Reading a minibinder interface through its mutants

The starting design is an 88-residue helical minibinder that rests its first two helices against a UPF0033 domain-containing protein from Bacillota. Nothing here has been measured: the structures and all effects on binding come from computation.

The target sequence: MEIDVRGLSCPIPVIRTKAAVEKGEKSLLIMGDTEVARENVAKYLKGAGFSIVDNGVENGVWCIKAEK

The starting binder: SLALRRAVRTKKENLRLGVKLAEDLIGDLPKPESREQIRYPEELIRNIFNSLVGEIRPAIASRRIRRELVAEARREKAKLLRKFRAAA

Computed backbone of the complex, before any changes:
Amino acid sequence: MEIDVRGLSCPIPVIRTKAAVEKGEKSLLIMGDTEVARENVAKYLKGAGFSIVDNGVENGVWCIKAEK
Amino acid sequence: SLALRRAVRTKKENLRLGVKLAEDLIGDLPKPESREQIRYPEELIRNIFNSLVGEIRPAIASRRIRRELVAEARREKAKLLRKFRAAA
Repeated sequence: MEIDVRGLSCPIPVIRTKAAVEKGEKSLLIMGDTEVARENVAKYLKGAGFSIVDNGVENGVWCIKAEK
Repeated sequence: SLALRRAVRTKKENLRLGVKLAEDLIGDLPKPESREQIRYPEELIRNIFNSLVGEIRPAIASRRIRRELVAEARREKAKLLRKFRAAA
């Protein structure tokens, strides 16, 4: 499942990610544009039992790929 | 000004959402068989509120209103961290 949290303020990026996890999604691709959101989304996913497969920046947009 | 009022409304809503998210994280705490799972929500709650404070400061031009919102965010942070520790 792909989730775009660019332009969203704290705490919305984590809220959107948590909603997808609660629906039972086990493979997520999340993209955003603030370092704060990147850190918080990654921390949430690790605590929810996901492995962070990729966590990088591409043309000013960070992408997190996470799998459970 | 209209810009200031809109910014204040937005940051108050973000704070409300942060409180709701923190309460949901506390309510979702797993059974205490995994200490890493317990520690992670505390750090996440702390980081959420630190982030909210960091976003309030540049967004609110009024010094008085900025101070009030930061103080409110810090009070909620302390309250929710106490609630987390009591639940964990």

From the first helix, Leu17, Leu21 and Leu25 cover the target's Pro11, Val14, Ile15 and Tyr44, while Asp28 pairs with its Lys18. The second helix runs from the target's Gly47 and Lys43, past its Asn40, to its loop at Ser9 and Cys10.

We begin with methionine in place of Leu17, arginine in place of Tyr40 and tyrosine in place of Leu52. Leu17 lies against the target's Pro11 and Ile15, Tyr40 against its Lys43, Tyr44 and Gly47, and Leu52 against its Cys10. The mutant ranks about level with the start, which stays the current lead. Met17 adds the target's Ile12, Arg40 shifts to its Lys46, and Tyr52 only grazes its Cys10, so gains and losses may cancel.

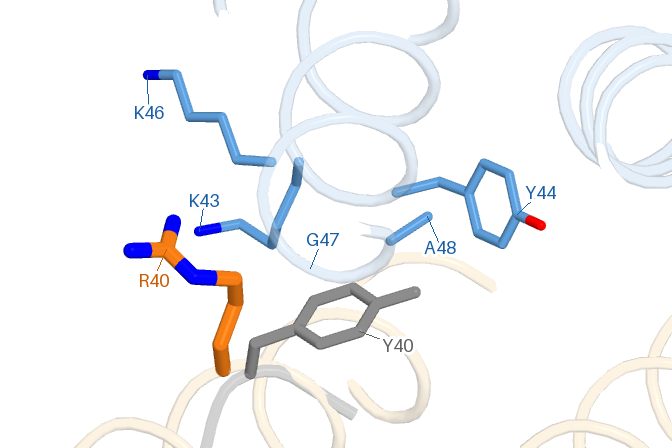
Arginine in place of Tyr40 near the target's Lys43, Tyr44, Lys46 and Gly47, with the old side chain gray, the new one orange and target residues blue. In every panel, a dashed line is a polar contact in that particular model; the text goes by what most predictions agree on, which may be fewer bonds.

Next comes leucine in place of Tyr40 alone, removing a ring that also hydrogen-bonds to the backbone of the target's Tyr44. This mutant ranks better and becomes the current lead. Leu40 settles against the target's Lys46 and Gly47, and the binder's Asn14 gains a hydrogen bond to the target's Ser9. A compact nonpolar side chain may let the helices sit more comfortably.

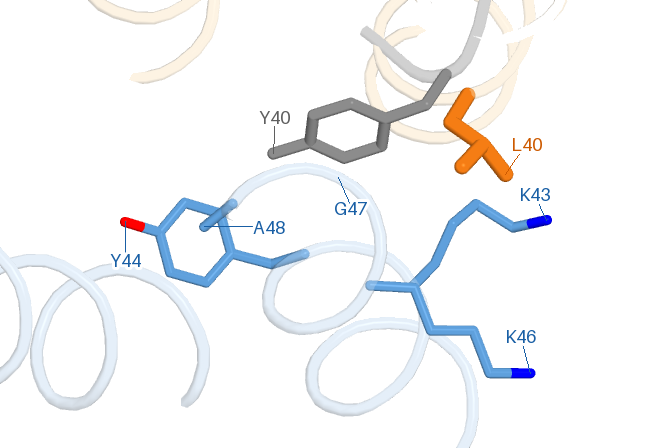
Leucine in place of Tyr40, with the target's Lys43, Tyr44, Lys46 and Gly47.

Now take valine in place of Glu55, which touches the target's Ser9 and Cys10 and hydrogen-bonds to the Cys10 backbone. The mutant is predicted to bind more weakly, and we keep Glu55. Valine makes no lasting contact, and the binder's Ser51 loses its bond to the target's Asn40. The loop's backbone probably needs a polar partner that can reach it.

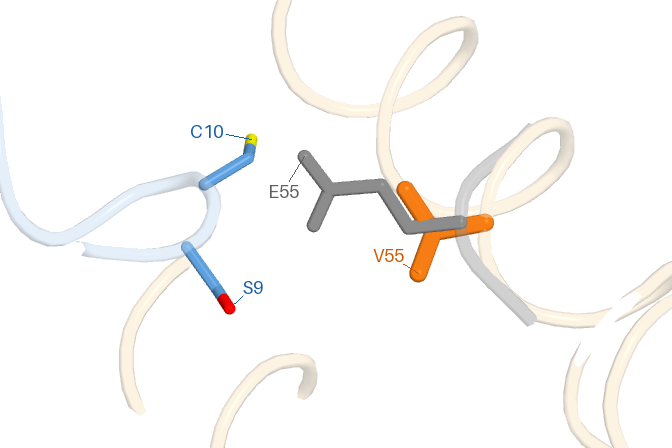
Valine in place of Glu55, with the target's Ser9 and Cys10.

Another mutant has isoleucine in place of Lys11, leucine in place of Gly18 and asparagine in place of Leu40. Lys11 and Gly18 just brush the target's Ser9 and Pro11, respectively, while Leu40 meets its Lys46 and Gly47. It ranks far worse and is dropped. Leu18 presses on the target's Pro11, Leu17 leaves its Ile15, and neither Ile11 nor Asn40 holds the target. Crowding at binder position 18 or lost packing at 40 could be responsible.

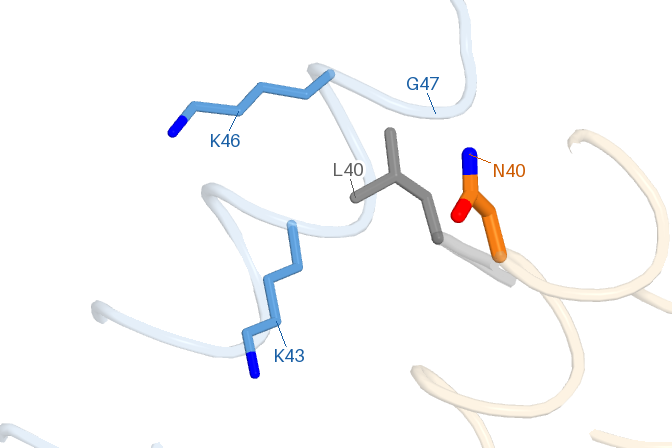
Asparagine in place of Leu40, with the target's Lys43, Lys46 and Gly47.

Consider asparagine in place of Gly18, glutamine in place of Asn47 and phenylalanine in place of Leu52. Gly18 skims the target's Pro11, Asn47 skims its Asn40 and Lys43, and Leu52 rests on its Cys10. Predicted binding is much weaker, so the current lead stands. The binder adopts a different pose, with Asn18 bonding to the backbone of the target's Gly7 and Ser9, and Gln47 and Phe52 hardly engaged. Perhaps the original pose leaves little room at binder position 18.

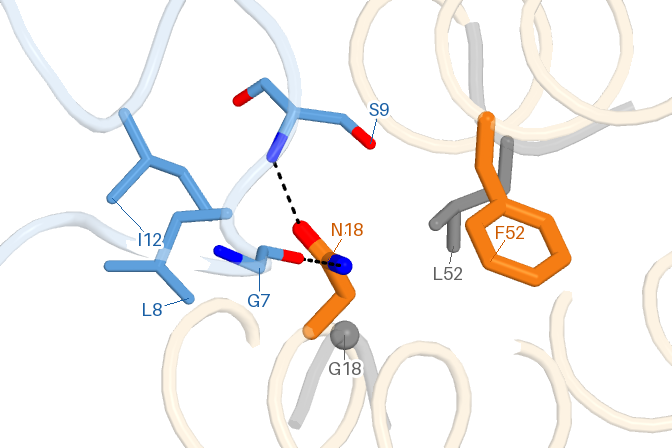
Asparagine in place of Gly18 and phenylalanine in place of Leu52 near the target's Gly7, Leu8 and Ser9, with the old binder laid onto the new pose.

Then we have tyrosine in place of both Leu40 and Glu43, with leucine in place of Asn47. Leu40 covers the target's Lys46 and Gly47, Glu43 forms a salt bridge with its Lys43, and Asn47 lightly touches its Asn40 and Lys43. This combination ranks far worse and is discarded. All three new side chains meet the target's Lys43, but the salt bridge is gone and Leu44 leaves the target's Asn40. Extra bulk may suit this polar patch poorly.

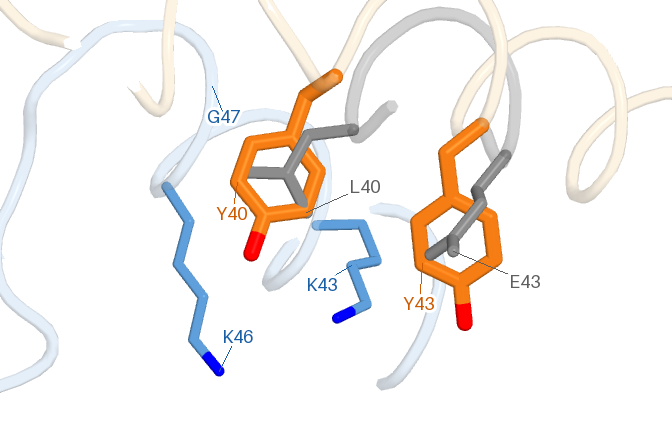
Tyrosine in place of Leu40 and Glu43, with the target's Lys43, Lys46 and Gly47.

The next mutant carries arginine in place of Lys11, valine in place of Leu21 and glutamine in place of Asp28. Lys11 grazes the target's Ser9, Leu21 spans its Val14, Ile15 and Lys18, and Asp28 pairs with that lysine. It ranks worse and is set aside. Val21 reaches only the target's Ile15, Gln28 bonds to its Glu22, and Arg11 stays marginal. Since the binder's Asp24 takes over the salt bridge, thinner packing at 21 is a plausible cause.

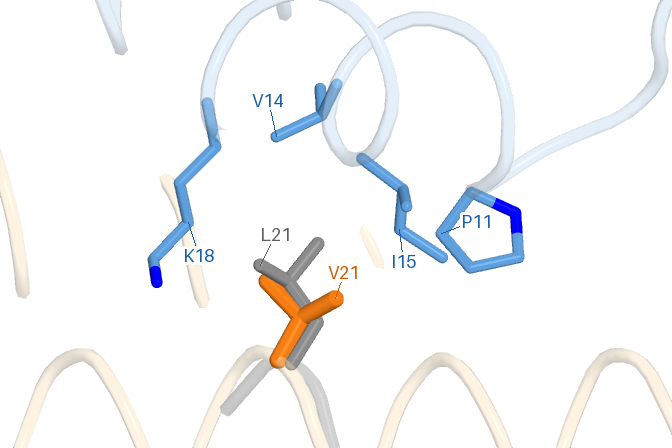
Valine in place of Leu21, with the target's Val14, Ile15 and Lys18.

What about tyrosine in place of Ser51, which touches the target's Cys10 and hydrogen-bonds to its Asn40? The prediction is weaker binding, and serine stays. The ring reaches the target's Cys10 and Val36, and some packing is gained elsewhere, but the Asn40 bond is lost, as is Glu55's bond to the target's loop. Its bulk probably disturbs that polar anchoring.

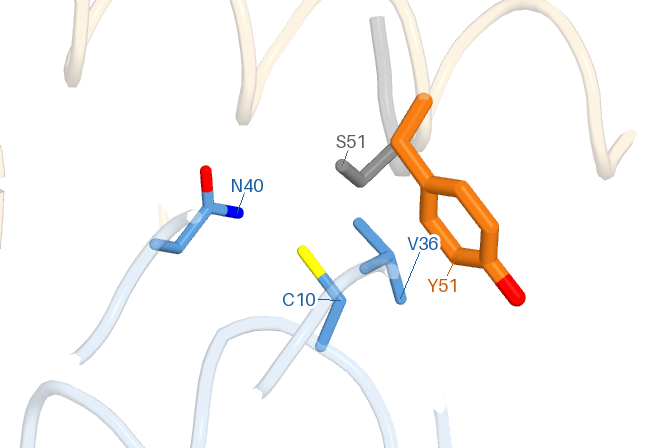
Tyrosine in place of Ser51, with the target's Cys10, Val36 and Asn40.

Now we try arginine in place of Pro32, asparagine in place of Ser51 and isoleucine in place of Val70. Of the old residues, only Ser51 engages the target, at Cys10 and Asn40. The mutant ranks better and takes over as the current lead. Arg32 bonds to the backbone of the target's Gly47, Asn51 meets its Cys10 and Val36, and Ile70 makes no steady contact. Nearby, Asn47 now bonds to the target's Asn40, Leu44 reaches its Val14 and Ile48 its Cys10. The second helix seems better seated, though no single replacement can claim the credit.

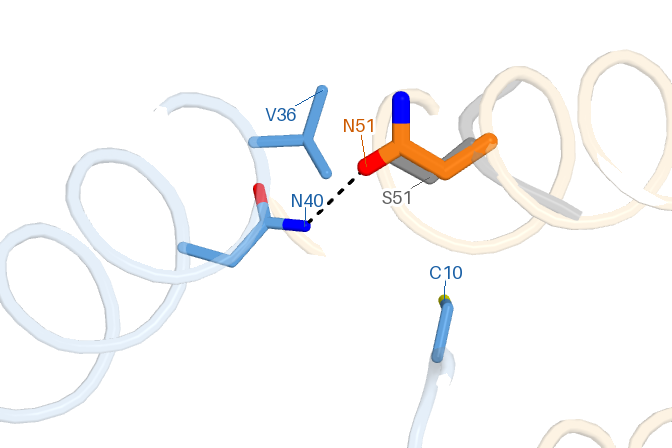
Asparagine in place of Ser51, with the target's Cys10, Val36 and Asn40.

Next are leucine in place of Ile48, lysine in place of Arg63 and glutamate in place of Lys83. Ile48 touches the target's Cys10, while the others sit on the third helix, out of contact. The ranking hardly moves, and none is kept. Leu48 turns to the target's Pro11 and Asn47 loses its hydrogen bond, apparently a near-even exchange.

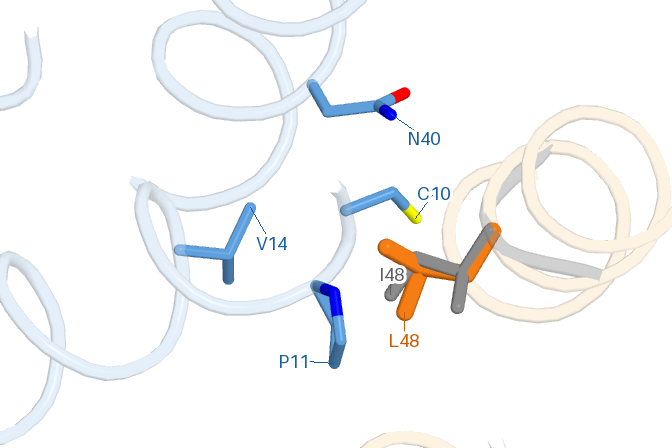
Leucine in place of Ile48, with the target's Cys10, Pro11 and Asn40.

Take tryptophan in place of Leu21, glutamine in place of Leu25 and lysine in place of Arg32. Leu21 covers the target's Val14, Ile15 and Lys18, Leu25 its Tyr44, and Arg32 bonds to its Gly47. This mutant is predicted to bind more weakly and goes no further. Trp21 extends to the target's Tyr44, but Gln25 leaves it, Lys32 loses the backbone bond, and Leu44 slips off the target's Val14. One large ring seemingly cannot make up for those losses.

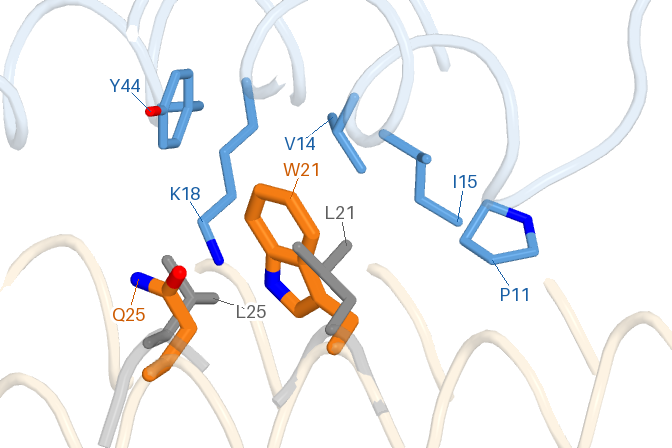
Tryptophan in place of Leu21 and glutamine in place of Leu25, with the target's Val14, Ile15, Lys18 and Tyr44.

Here is leucine in place of Ile48 by itself, where the isoleucine meets the target's Cys10. It ranks about the same, and Ile48 remains. Again the contact moves to the target's Pro11 and Asn47's bond disappears, suggesting that either isomer fills this space adequately.

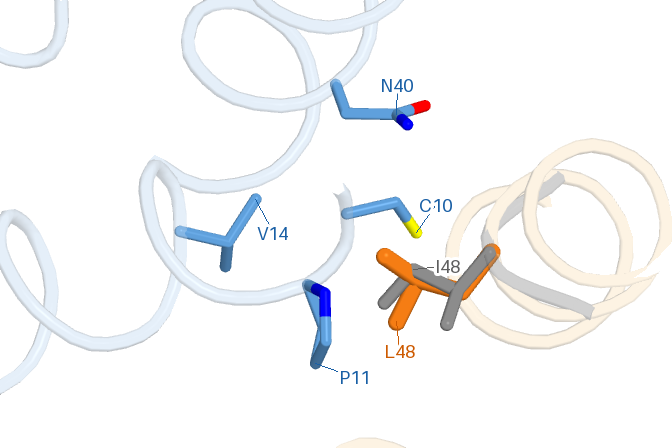
Leucine alone in place of Ile48, with the target's Cys10, Pro11 and Val14.

We turn to alanine in place of Leu17, which lies across the target's Pro11 and Ile15. Predicted binding is essentially unchanged, and the current lead is retained. Ala17 still touches the target's Pro11. Leu21 also covers the target's Ile15, which may make the longer side chain dispensable.

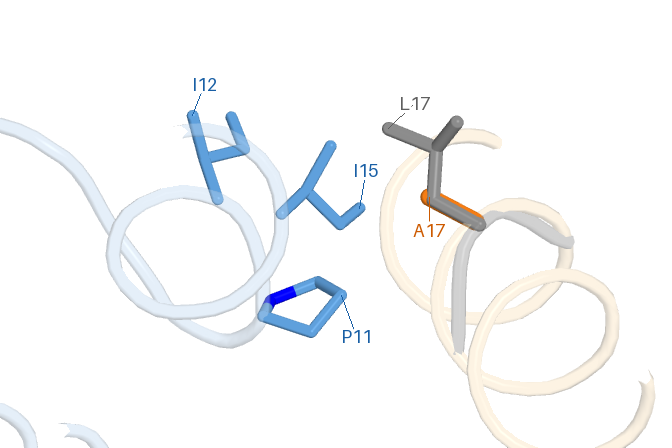
Alanine in place of Leu17, with the target's Pro11, Ile12 and Ile15.

Another combination puts isoleucine in place of Lys11, leucine in place of Asn14 and tyrosine in place of Leu21. Lys11 now has no steady partner, Asn14 bonds to the target's Ser9, and Leu21 covers its Val14, Ile15 and Lys18. The mutant ranks far worse and is abandoned. Ile11 stays out of contact, Leu14 trades the hydrogen bond for packing along the target's loop, and Tyr21 keeps leucine's partners. As in the mutant with Trp21, Leu44 loses the target's Val14, hinting that a ring wedges the surfaces apart.

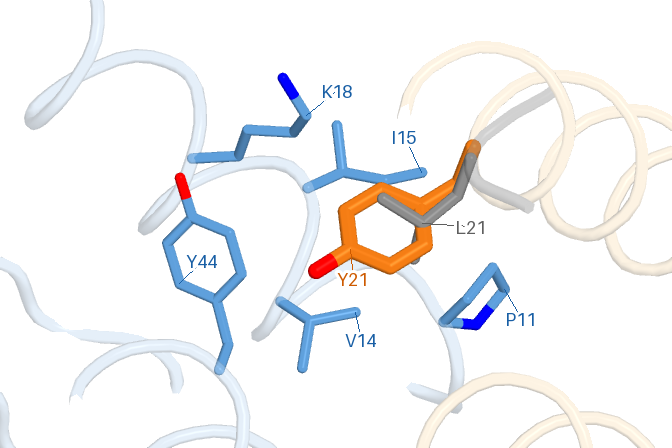
Tyrosine in place of Leu21, with the target's Val14, Ile15 and Lys18.

Now come glutamate in place of Leu40, methionine in place of Asn51 and tryptophan in place of Glu55. Leu40 touches the target's Lys43, Lys46 and Gly47, Asn51 its Cys10 and Val36, and Glu55 bonds to its Cys10 backbone. The result ranks far worse, and we leave it behind. No reliable binding arrangement emerges, so contacts cannot explain the drop, though both ends of the second helix's grip have been altered.

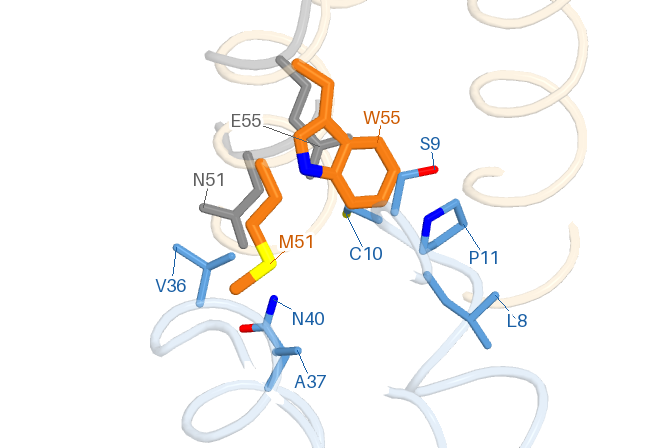
Methionine in place of Asn51 and tryptophan in place of Glu55 near the target's Cys10, Val36 and Asn40, with the mutant laid onto the earlier pose.

With lysine in place of Arg35, we change a second-helix residue that has no lasting target contact. The ranking holds steady, and arginine stays. Lysine makes no contact either and preserves the charge, which probably explains the indifference.

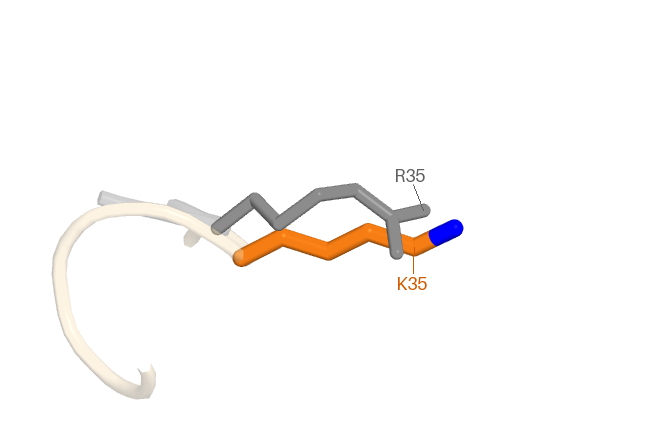
Lysine in place of Arg35, with no target residue close enough to draw.

Then there is glutamate in place of both Asp24 and Arg32, with glutamine in place of Glu43. Asp24 brushes the target's Lys18, Arg32 bonds to its Gly47, and Glu43 pairs with its Lys43. The mutant ranks about the same and is not adopted. Glu24 gains a salt bridge to the target's Lys18, albeit near its like-charged Glu22, while Glu32 loses contact and Gln43 keeps only packing. These changes may offset one another.

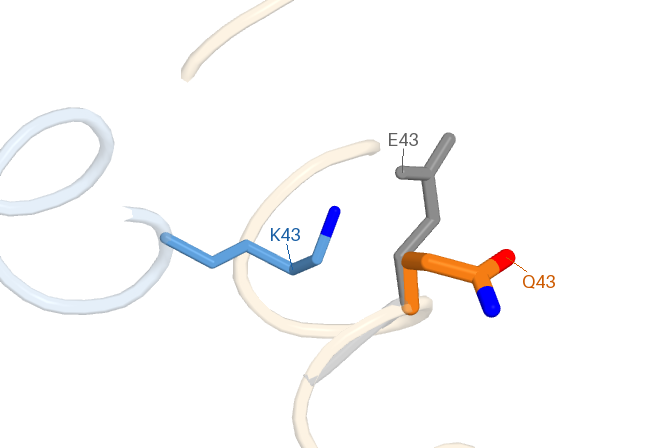
Glutamine in place of Glu43, with the target's Lys43.

The best design overall therefore carries Arg32, Leu40, Asn51 and Ile70. It ranks better than the start, and its interface is predicted with confidence.

Its sequence: SLALRRAVRTKKENLRLGVKLAEDLIGDLPKRESREQIRLPEELIRNIFNNLVGEIRPAIASRRIRRELIAEARREKAKLLRKFRAAA

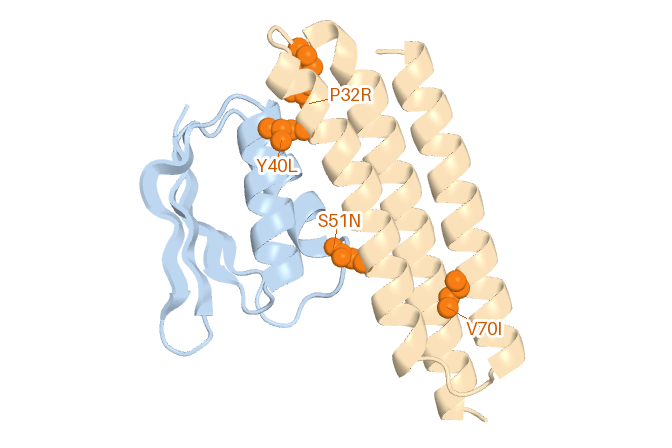
The final complex, with the target pale blue, the binder pale orange and side chains that differ from the start as orange spheres.

So what does this target want? The predictions favor medium-sized nonpolar side chains: leucines at binder positions 21, 25 and 44 over the target's Val14, Ile15 and Tyr44, and leucine at 40 beside its Gly47. Binder position 17 tolerates alanine, and 48 takes isoleucine or leucine.

Around that core they favor polar partners, especially Glu55 for the backbone of the target's Cys10, with Asn14 at its Ser9, Asn47 at its Asn40 and a small polar residue at 51. Acidic side chains face the target's Lys18 and Lys43, although the bonds made by Glu43 and Arg32 appear negotiable.

They disfavor valine at binder position 55 and tyrosine at 40 or 51. Less certainly, because these changes came with others, they argue against enlarging Gly18 or making Leu21 smaller or aromatic.